# Mutating a minibinder against a Negativicutes phosphoesterase

An exposed β-strand poses a particular chemical problem. Its backbone offers hydrogen bonds to almost any partner strand, so recognition must come from the surrounding side chains, which here mix nonpolar surface with charges of both signs. The target is a phosphoesterase from Negativicutes, possibly a single domain of it, and the binder is a 64-residue miniprotein. Nothing described here has been made or assayed, and all structures and binding effects are predictions.

Target sequence: MRIGVISDTHGVKKAMDRVILDAGKVDLWLHAGDYSQDAPYLEAKTGVPVYAVCGNCDVYEDRGPVELVTKLEGTTLAMVHGNRYVSRSRWDNLIYWGQEKNAQVVVFGHIHTPVNEVIDGILVINPGSAAKPRGDVPTYGILTLEKGRAPFFEVRELAK

Starting binder: MITAEFESPKGLIVRIEAKSERSPTLEVKVKRKDSKEWIDITLVFPSSGKPPTKAQLKYVAWIA

Modelled complex:
Amino acid sequence: MRIGVISDTHGVKKAMDRVILDAGKVDLWLHAGDYSQDAPYLEAKTGVPVYAVCGNCDVYEDRGPVELVTKLEGTTLAMVHGNRYVSRSRWDNLIYWGQEKNAQVVVFGHIHTPVNEVIDGILVINPGSAAKPRGDVPTYGILTLEKGRAPFFEVRELAK
Amino acid sequence: MITAEFESPKGLIVRIEAKSERSPTLEVKVKRKDSKEWIDITLVFPSSGKPPTKAQLKYVAWIA
Repeated sequence: MRIGVISDTHGVKKAMDRVILDAGKVDLWLHAGDYSQDAPYLEAKTGVPVYAVCGNCDVYEDRGPVELVTKLEGTTLAMVHGNRYVSRSRWDNLIYWGQEKNAQVVVFGHIHTPVNEVIDGILVINPGSAAKPRGDVPTYGILTLEKGRAPFFEVRELAK
Repeated sequence: MITAEFESPKGLIVRIEAKSERSPTLEVKVKRKDSKEWIDITLVFPSSGKPPTKAQLKYVAWIA
């Protein structure tokens, strides 16, 4: 299963279009928030299911869930935007949350910076932002999940 | 425990469970009609302490 991972798109359709073109075929999109309302755009453009959580900029009554936990290809994945867990050196809180969910993969957003690290046996990933990168380079990610194999995440940089 | 079952617009079978009317958490199970394998999805919504809203159910129908 090849999963497109995107976050913090902030309504910028052009950035999402670039991700869609670069990613090619994916089986699922994960959108870690800001704005979760960008998920319908991704679904419409690709015909691919999108799982999304709302972020700190999502203020609408129908904004969707704040946390999503699922099992894909035998891998437990937990997704949260991260605005309540990651503001300074608060990686520990995100890891504790992931452990509470029995997650093998934790997906978050919020900081607009890509992350691809294994911490206490959990693959912790952030796709960064294709729209508003903290650094100079827009990013997204590709997560590969297969039964009997370790999860694999690749941060993908868009045009320089 | 509150439960519901329906077929999504995409033809998937969806089951929803909540521990109570006030639970912010929905346990969702989704499968194809021709499959025996369920995908389990736990969703935590911003809580008001009330039953799942039309918006929450709309979200579940949309991801299925």

In the starting model, the binder's fourth strand pairs with the target, with backbone hydrogen bonds from D40, T42 and V44 to target T70, V69 and V66/E67, respectively. The binder's helix lies alongside, reaching from target D62 to target E43. Every mutation below is in the binder, and each step is compared with the reference, the best design up to that point.

## Step 1: A4I+K10R+W62R

Binder A4, in the first strand, has no steady target contact, while loop residue K10 forms a salt bridge with target E43. W62, in the helix, rests on target A39, P40, E43 and V50 and hydrogen-bonds to E43. Here the three mutations raise predicted binding, and the variant becomes the reference.

R10 keeps the salt bridge and adds contact with target P49. R62 covers less surface than the tryptophan but also pairs with target E43, and I4 stays out of the interface. Two long cationic side chains plausibly suit this exposed carboxylate, although neither is tested alone.

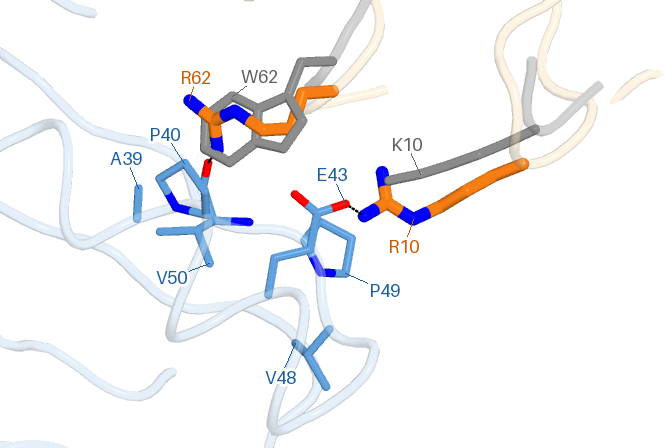
W62R and K10R near target P40, E43 and P49, with old side chains in gray, new ones in orange and target residues in blue. The close-ups each come from a single predicted structure, whose polar contacts are dashed; only those that persist from model to model count as bonds in the text.

## Step 2: F45I+Y59V+R62V

Binder F45, in the pairing strand, lies on target G64 and P65. In the helix, Y59 touches target A52 and P65 and hydrogen-bonds to the A52 backbone, while R62 pairs with target E43. This combination pushes predicted binding downward, and the reference stands.

I45 and V62 only graze the target. V59 meets target D62, G64 and P65 but has no hydroxyl to offer A52. These short, branched side chains probably lack both the reach and the polar groups needed.

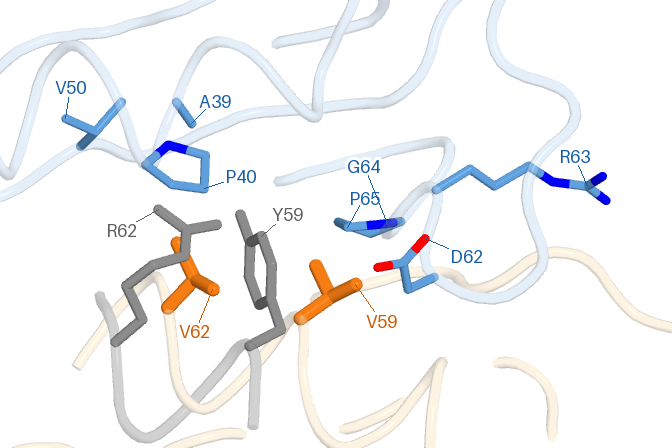
Y59V and R62V near target P40, V50, D62, G64 and P65.

## Step 3: T3I+E5Y+K31R

Binder T3 and E5, in the first strand, and K31, in the third, have no lasting contact with the target. The variant's predicted affinity increases relative to the reference, so all three mutations are carried forward.

The new residues also stay clear of the target, and contacts do not explain the gain. Isoleucine and tyrosine favor β-structure, so a steadier binder sheet is one possibility.

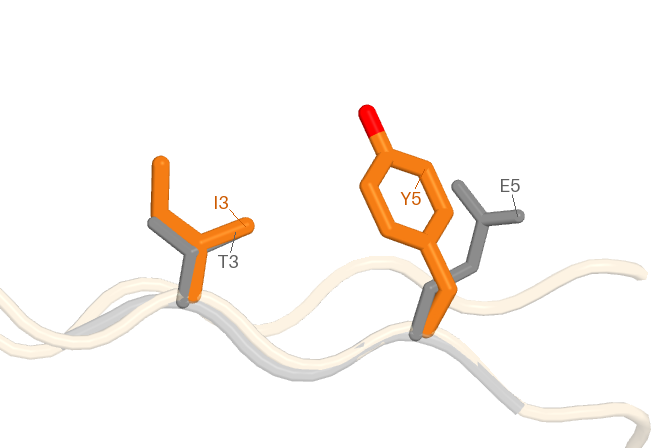
T3I and E5Y, with no target residue close enough to be drawn.

## Step 4: L43M+F45Y+R62S

Binder L43, in the pairing strand, sits against target P65 and L68, and F45 covers target G64 and P65. R62 now rests on target P40 and E43 without a steady salt bridge. Given these mutations, the binder is expected to bind much worse, and they are dropped.

M43 and Y45 keep their predecessors' partners, but S62 scarcely reaches the target, and binder P46 loses target R63. Shortening residue 62 is the most visible change, though it cannot be separated from the others.

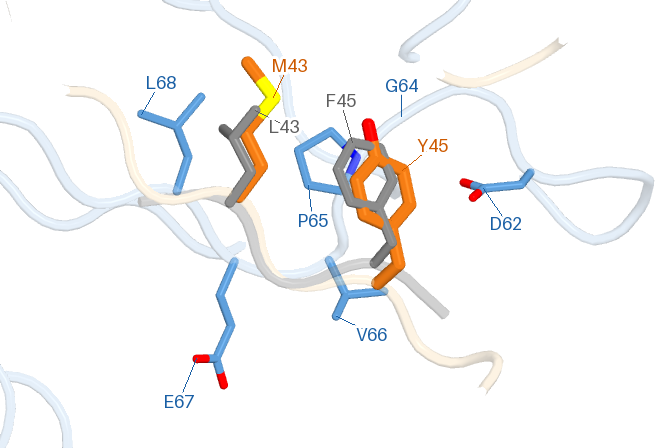
F45Y and L43M beside target G64, P65 and L68.

## Step 5: L43W+R62K

Binder L43 contacts target P65 and L68, and R62 contacts target P40 and E43. Together, these mutations strongly disfavor binding in the model and are not kept.

W43 retains both partners, whereas K62 makes no steady contact, suggesting that positive charge alone is insufficient there. Binder D40 gains a backbone hydrogen bond to target K71, but binder R10, V44 and P46 lose packing against target P49, V66 and R63, respectively. The bulky indole may disturb the fit.

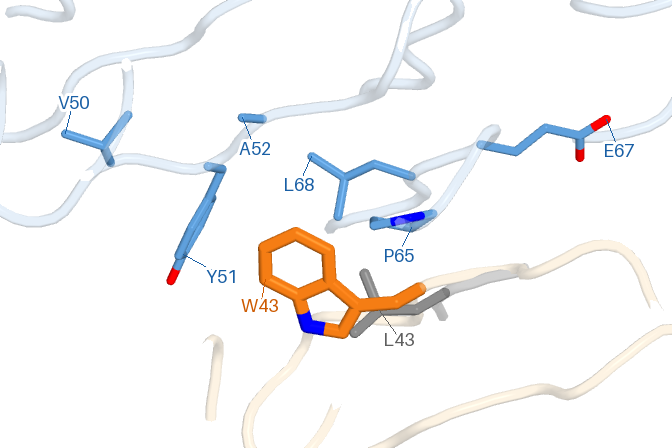
L43W among target Y51, P65 and L68.

## Step 6: F45N+A55T

Binder F45 rests on target G64 and P65, and helix residue A55 touches target D62. Checked computationally, the pair looks like a large downgrade, leaving the reference unchanged.

N45 merely brushes target P65 and V66, and T55 meets target E61 instead of D62. Binder K50 gains a salt bridge to E61, and binder Q56 reaches target G64. These additions apparently cannot offset the losses, which include an aromatic face well suited to a glycine-proline loop.

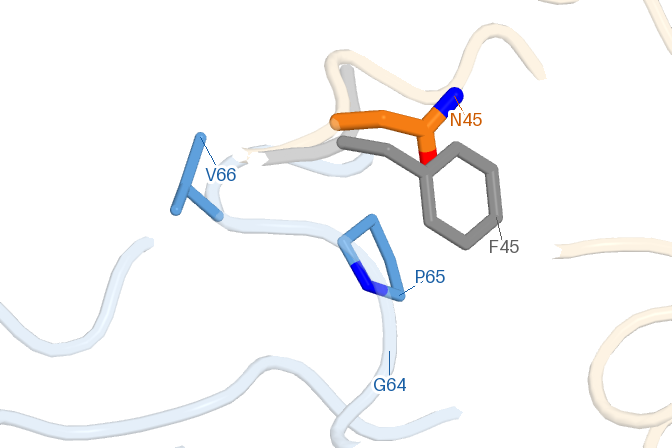
F45N beside target G64, P65 and V66.

## Step 7: R10W+L43I+F45L

Binder R10 engages target E43 and P49, while L43 and F45 flank target P65. Here the mutations sharply lower predicted binding and are discarded.

W10 has no steady contact, I43 keeps the leucine's partners, and L45 holds target P65 but not G64. Losing the salt bridge and part of the loop coverage probably costs binding at both ends of the site.

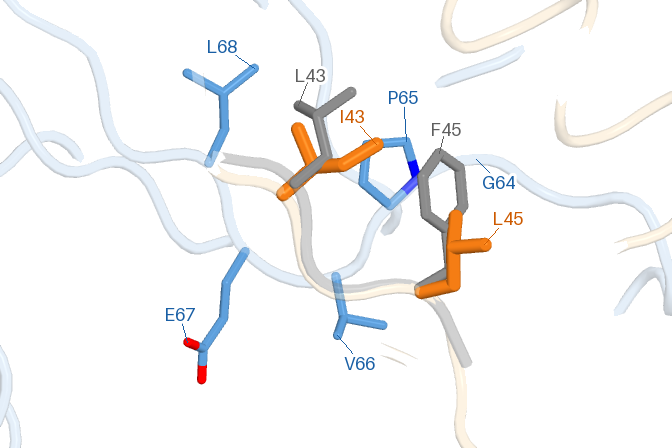
L43I and F45L near target G64, P65 and L68.

## Step 8: I39L+L43Y+R62P

Binder I39, in the pairing strand, grazes target Y51, T70, K71 and L72. L43 lies on target P65 and L68, and R62 on target P40 and E43. This set pushes predicted binding far downward, so the reference is retained.

The binder shifts on the target. Y43 keeps its partners, but L39 has no steady contact and P62 only skims target P49 and Y51. Despite new contacts elsewhere, binder I41 leaves target L68 and binder Y59 loses its hydrogen bond to target A52. Proline, which lacks an amide hydrogen, may distort the helix.

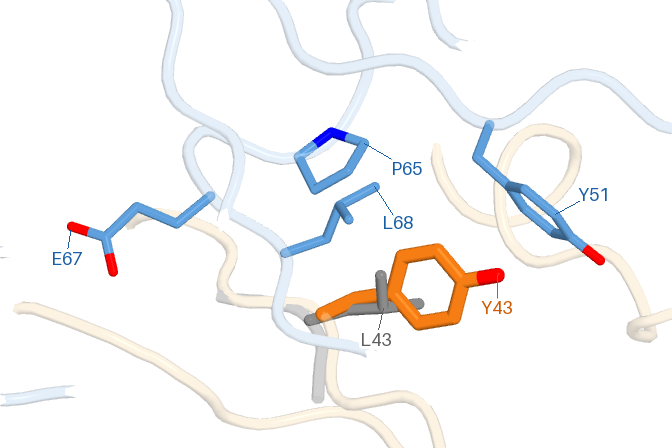
L43Y near target Y51, P65 and L68.

## Step 9: I41E+F45Y+A55G

Binder I41, in the pairing strand, contacts target Y51 and L68. F45 covers target G64 and P65, and A55 touches target D62. Predicted affinity falls far below that of the reference, and the variant is set aside.

The model cannot place this binder reliably, so its contacts are unknown. A carboxylate would be costly to bury against tyrosine and leucine, and glycine may loosen the helix.

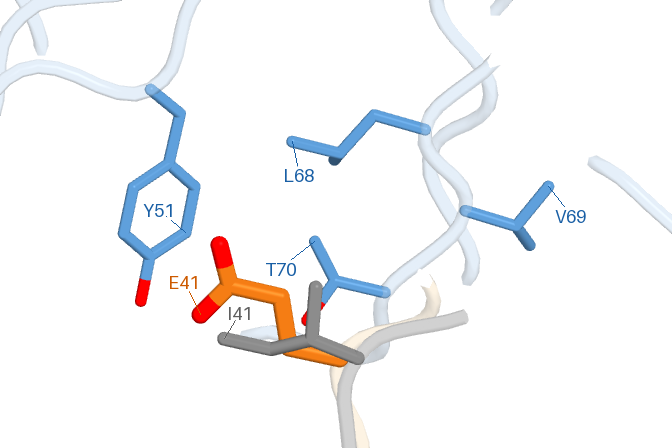
I41E near target Y51 and L68, with the variant laid onto the earlier design's pose.

## Step 10: E37L+D40A+L43A

Binder loop residue E37 lightly touches target K147, the D40 backbone bonds to target T70, and L43 contacts target P65 and L68. With these mutations, the binder is predicted to bind far less well, and none is kept.

A40 preserves the hydrogen bond, which needs no particular side chain. L37 makes no steady contact, and A43 reaches target P65 but not L68. A gap in the nonpolar packing is a likely contributor.

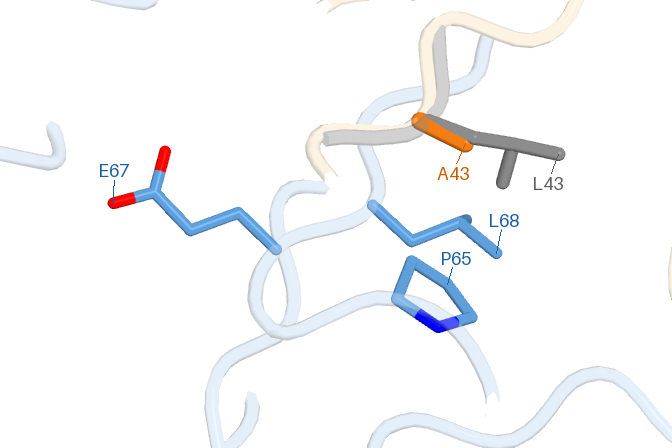
L43A beside target P65 and L68.

## Step 11: R10N+V44R+F45N

Binder R10 pairs with target E43, V44 lies against target V66 and E67 and bonds to their backbone, and F45 covers target G64 and P65. These interface mutations heavily disfavor predicted binding, and the reference stays.

No dependable pose emerges. The variant removes a charge partner for target E43 and makes neighboring nonpolar strand positions polar, which together may leave too little to anchor it.

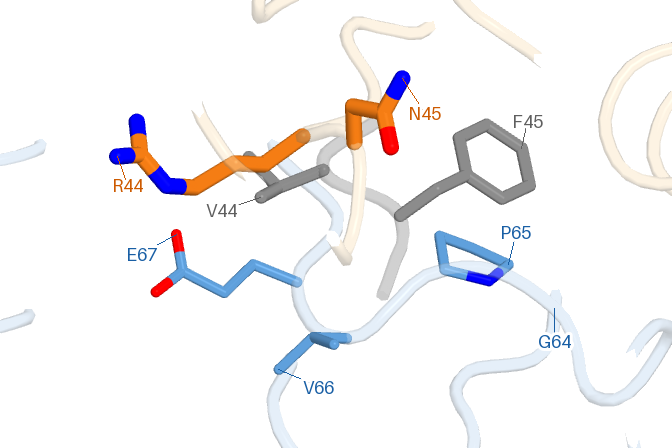
V44R and F45N near target G64, P65, V66 and E67.

## Step 12: I39F+F45L

Binder I39 sits loosely near target Y51 and T70 to L72, while F45 lies on target G64 and P65. In the calculation, this pair looks like a major downgrade and is not adopted.

F39 finds no steady contact, and L45 again misses target G64. A flat ring may fit this loop better than leucine does, but so modest a contact change does not fully explain so large a loss.

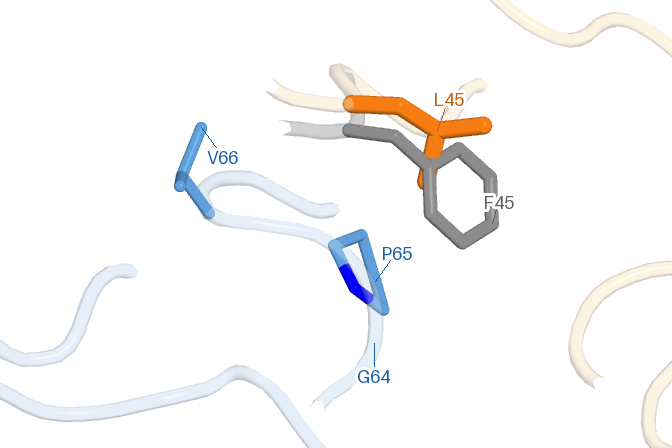
F45L beside target G64, P65 and V66.

## Step 13: L12N+P46E

Binder L12, in the second strand, has no steady target contact. P46, in the pairing strand, rests on target R63 and V66. Here the mutations raise predicted binding, and the variant becomes the reference.

E46 keeps the V66 contact and forms salt bridges with target R63 and R84, while binder R62 regains its salt bridge with target E43. N12 remains outside the interface. Placing a carboxylate between arginines is the likeliest benefit, although a contribution from N12 cannot be excluded.

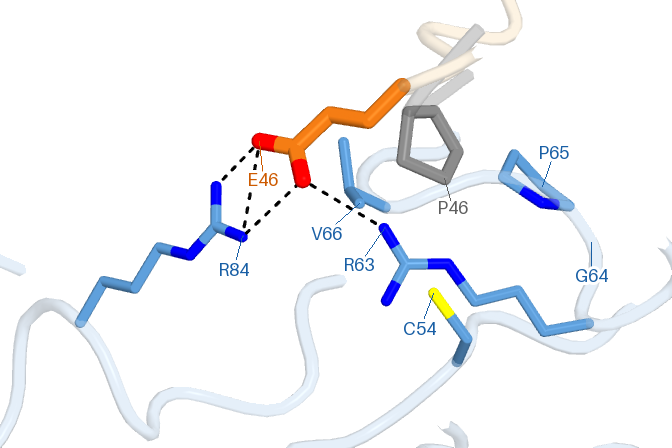
P46E near target R63, V66 and R84.

## Step 14: Y59G+I63Y

Binder Y59 lies on target A52, G64 and P65 and hydrogen-bonds to the A52 backbone. I63, a helical turn further on, touches target Y51. The pair moves predicted binding downward and is not retained.

G59 loses contact, but Y63 takes over the hydrogen bond and packs against target Y51 and L68. This compensation appears incomplete: despite some added packing elsewhere, the salt bridges from binder E46 to target R84 and from binder R62 to target E43 disappear.

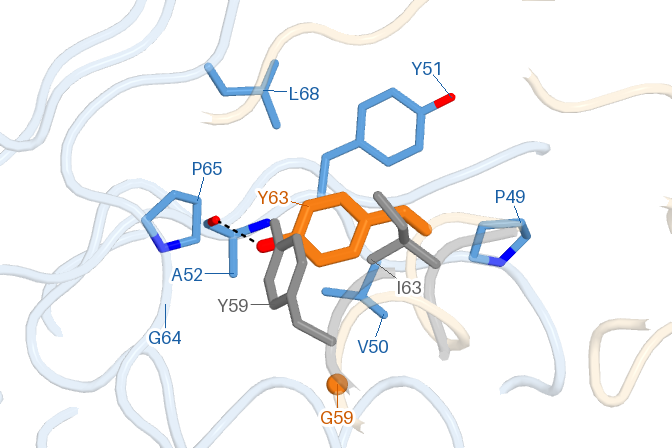
I63Y and Y59G near target Y51, A52, P65 and L68.

## Step 15: I41W+Y59W+R62N

Binder I41 contacts target Y51 and L68, and Y59 bonds to target A52. R62 pairs with target E43 and hydrogen-bonds to the backbone of target V50. The variant's computed affinity is greatly decreased relative to the reference, which is kept.

W41 touches only target Y51, W59 spreads onto target R63 but loses the hydrogen bond, and N62 has no steady partner. Binder E46 also loses target V66 and R84. Larger rings seem a poor exchange for specific polar interactions.

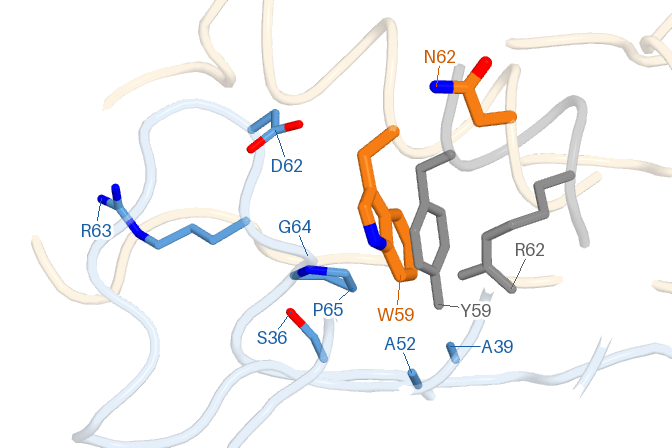
Y59W and R62N near target A39, A52, R63 and P65.

## Step 16: L43F+E46Q+A55G

Binder L43 contacts target P65 and L68, E46 pairs with target R63 and R84, and A55 touches target D62. If given these mutations, the binder is expected to bind much more weakly, so they are dropped.

F43 keeps its partners and G55 loses contact. Neutral Q46 still touches target V66 and hydrogen-bonds to target R63 but cannot form salt bridges, and binder R62 lets go of target E43 and V50. This is consistent with charge mattering at position 46, without isolating its effect.

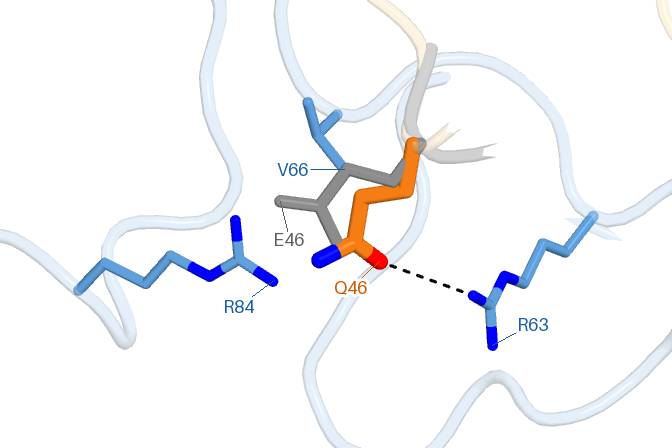
E46Q near target R63, V66 and R84.

## The resulting design

The best design comes from step 13 and carries T3I+A4I+E5Y+K10R+L12N+K31R+P46E+W62R. It is predicted to bind far better than the starting binder, with a confidently modelled interface that also includes a salt bridge from binder K58 to target D62.

Final binder: MIIIYFESPRGNIVRIEAKSERSPTLEVKVRRKDSKEWIDITLVFESSGKPPTKAQLKYVARIA

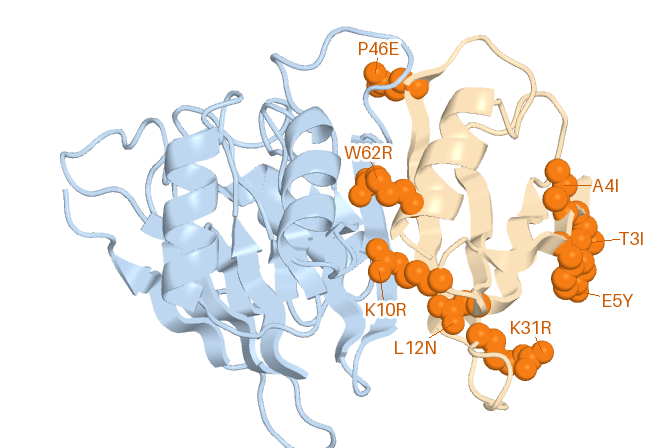
The final complex, with the target in pale blue, the binder in pale orange and side chains that differ from the start as orange spheres.

## What the target wants from a binder

The predictions favor a strand that pairs through binder positions 40, 42 and 44 and presents nonpolar side chains alongside. I41 and L43 cover target Y51, P65 and L68, V44 meets target V66 and E67, and F45 lies on the target's G64–P65 loop. The helix adds a small A55 by target D62, Y59 to hydrogen-bond with the target A52 backbone, and I63 against target Y51. Around this center, the models prefer complementary charges: arginines at binder positions 10 and 62 for target E43, and glutamate at 46 for target R63 and R84.

The predictions discourage charge at binder positions 41 and 44, smaller side chains at 45, and glycine or proline in the helix. Every variant replacing L43, F45, Y59 or R62 is predicted to bind worse, even when the replacement is conservative. Because the mutations always come in groups, these preferences remain inferences about individual positions.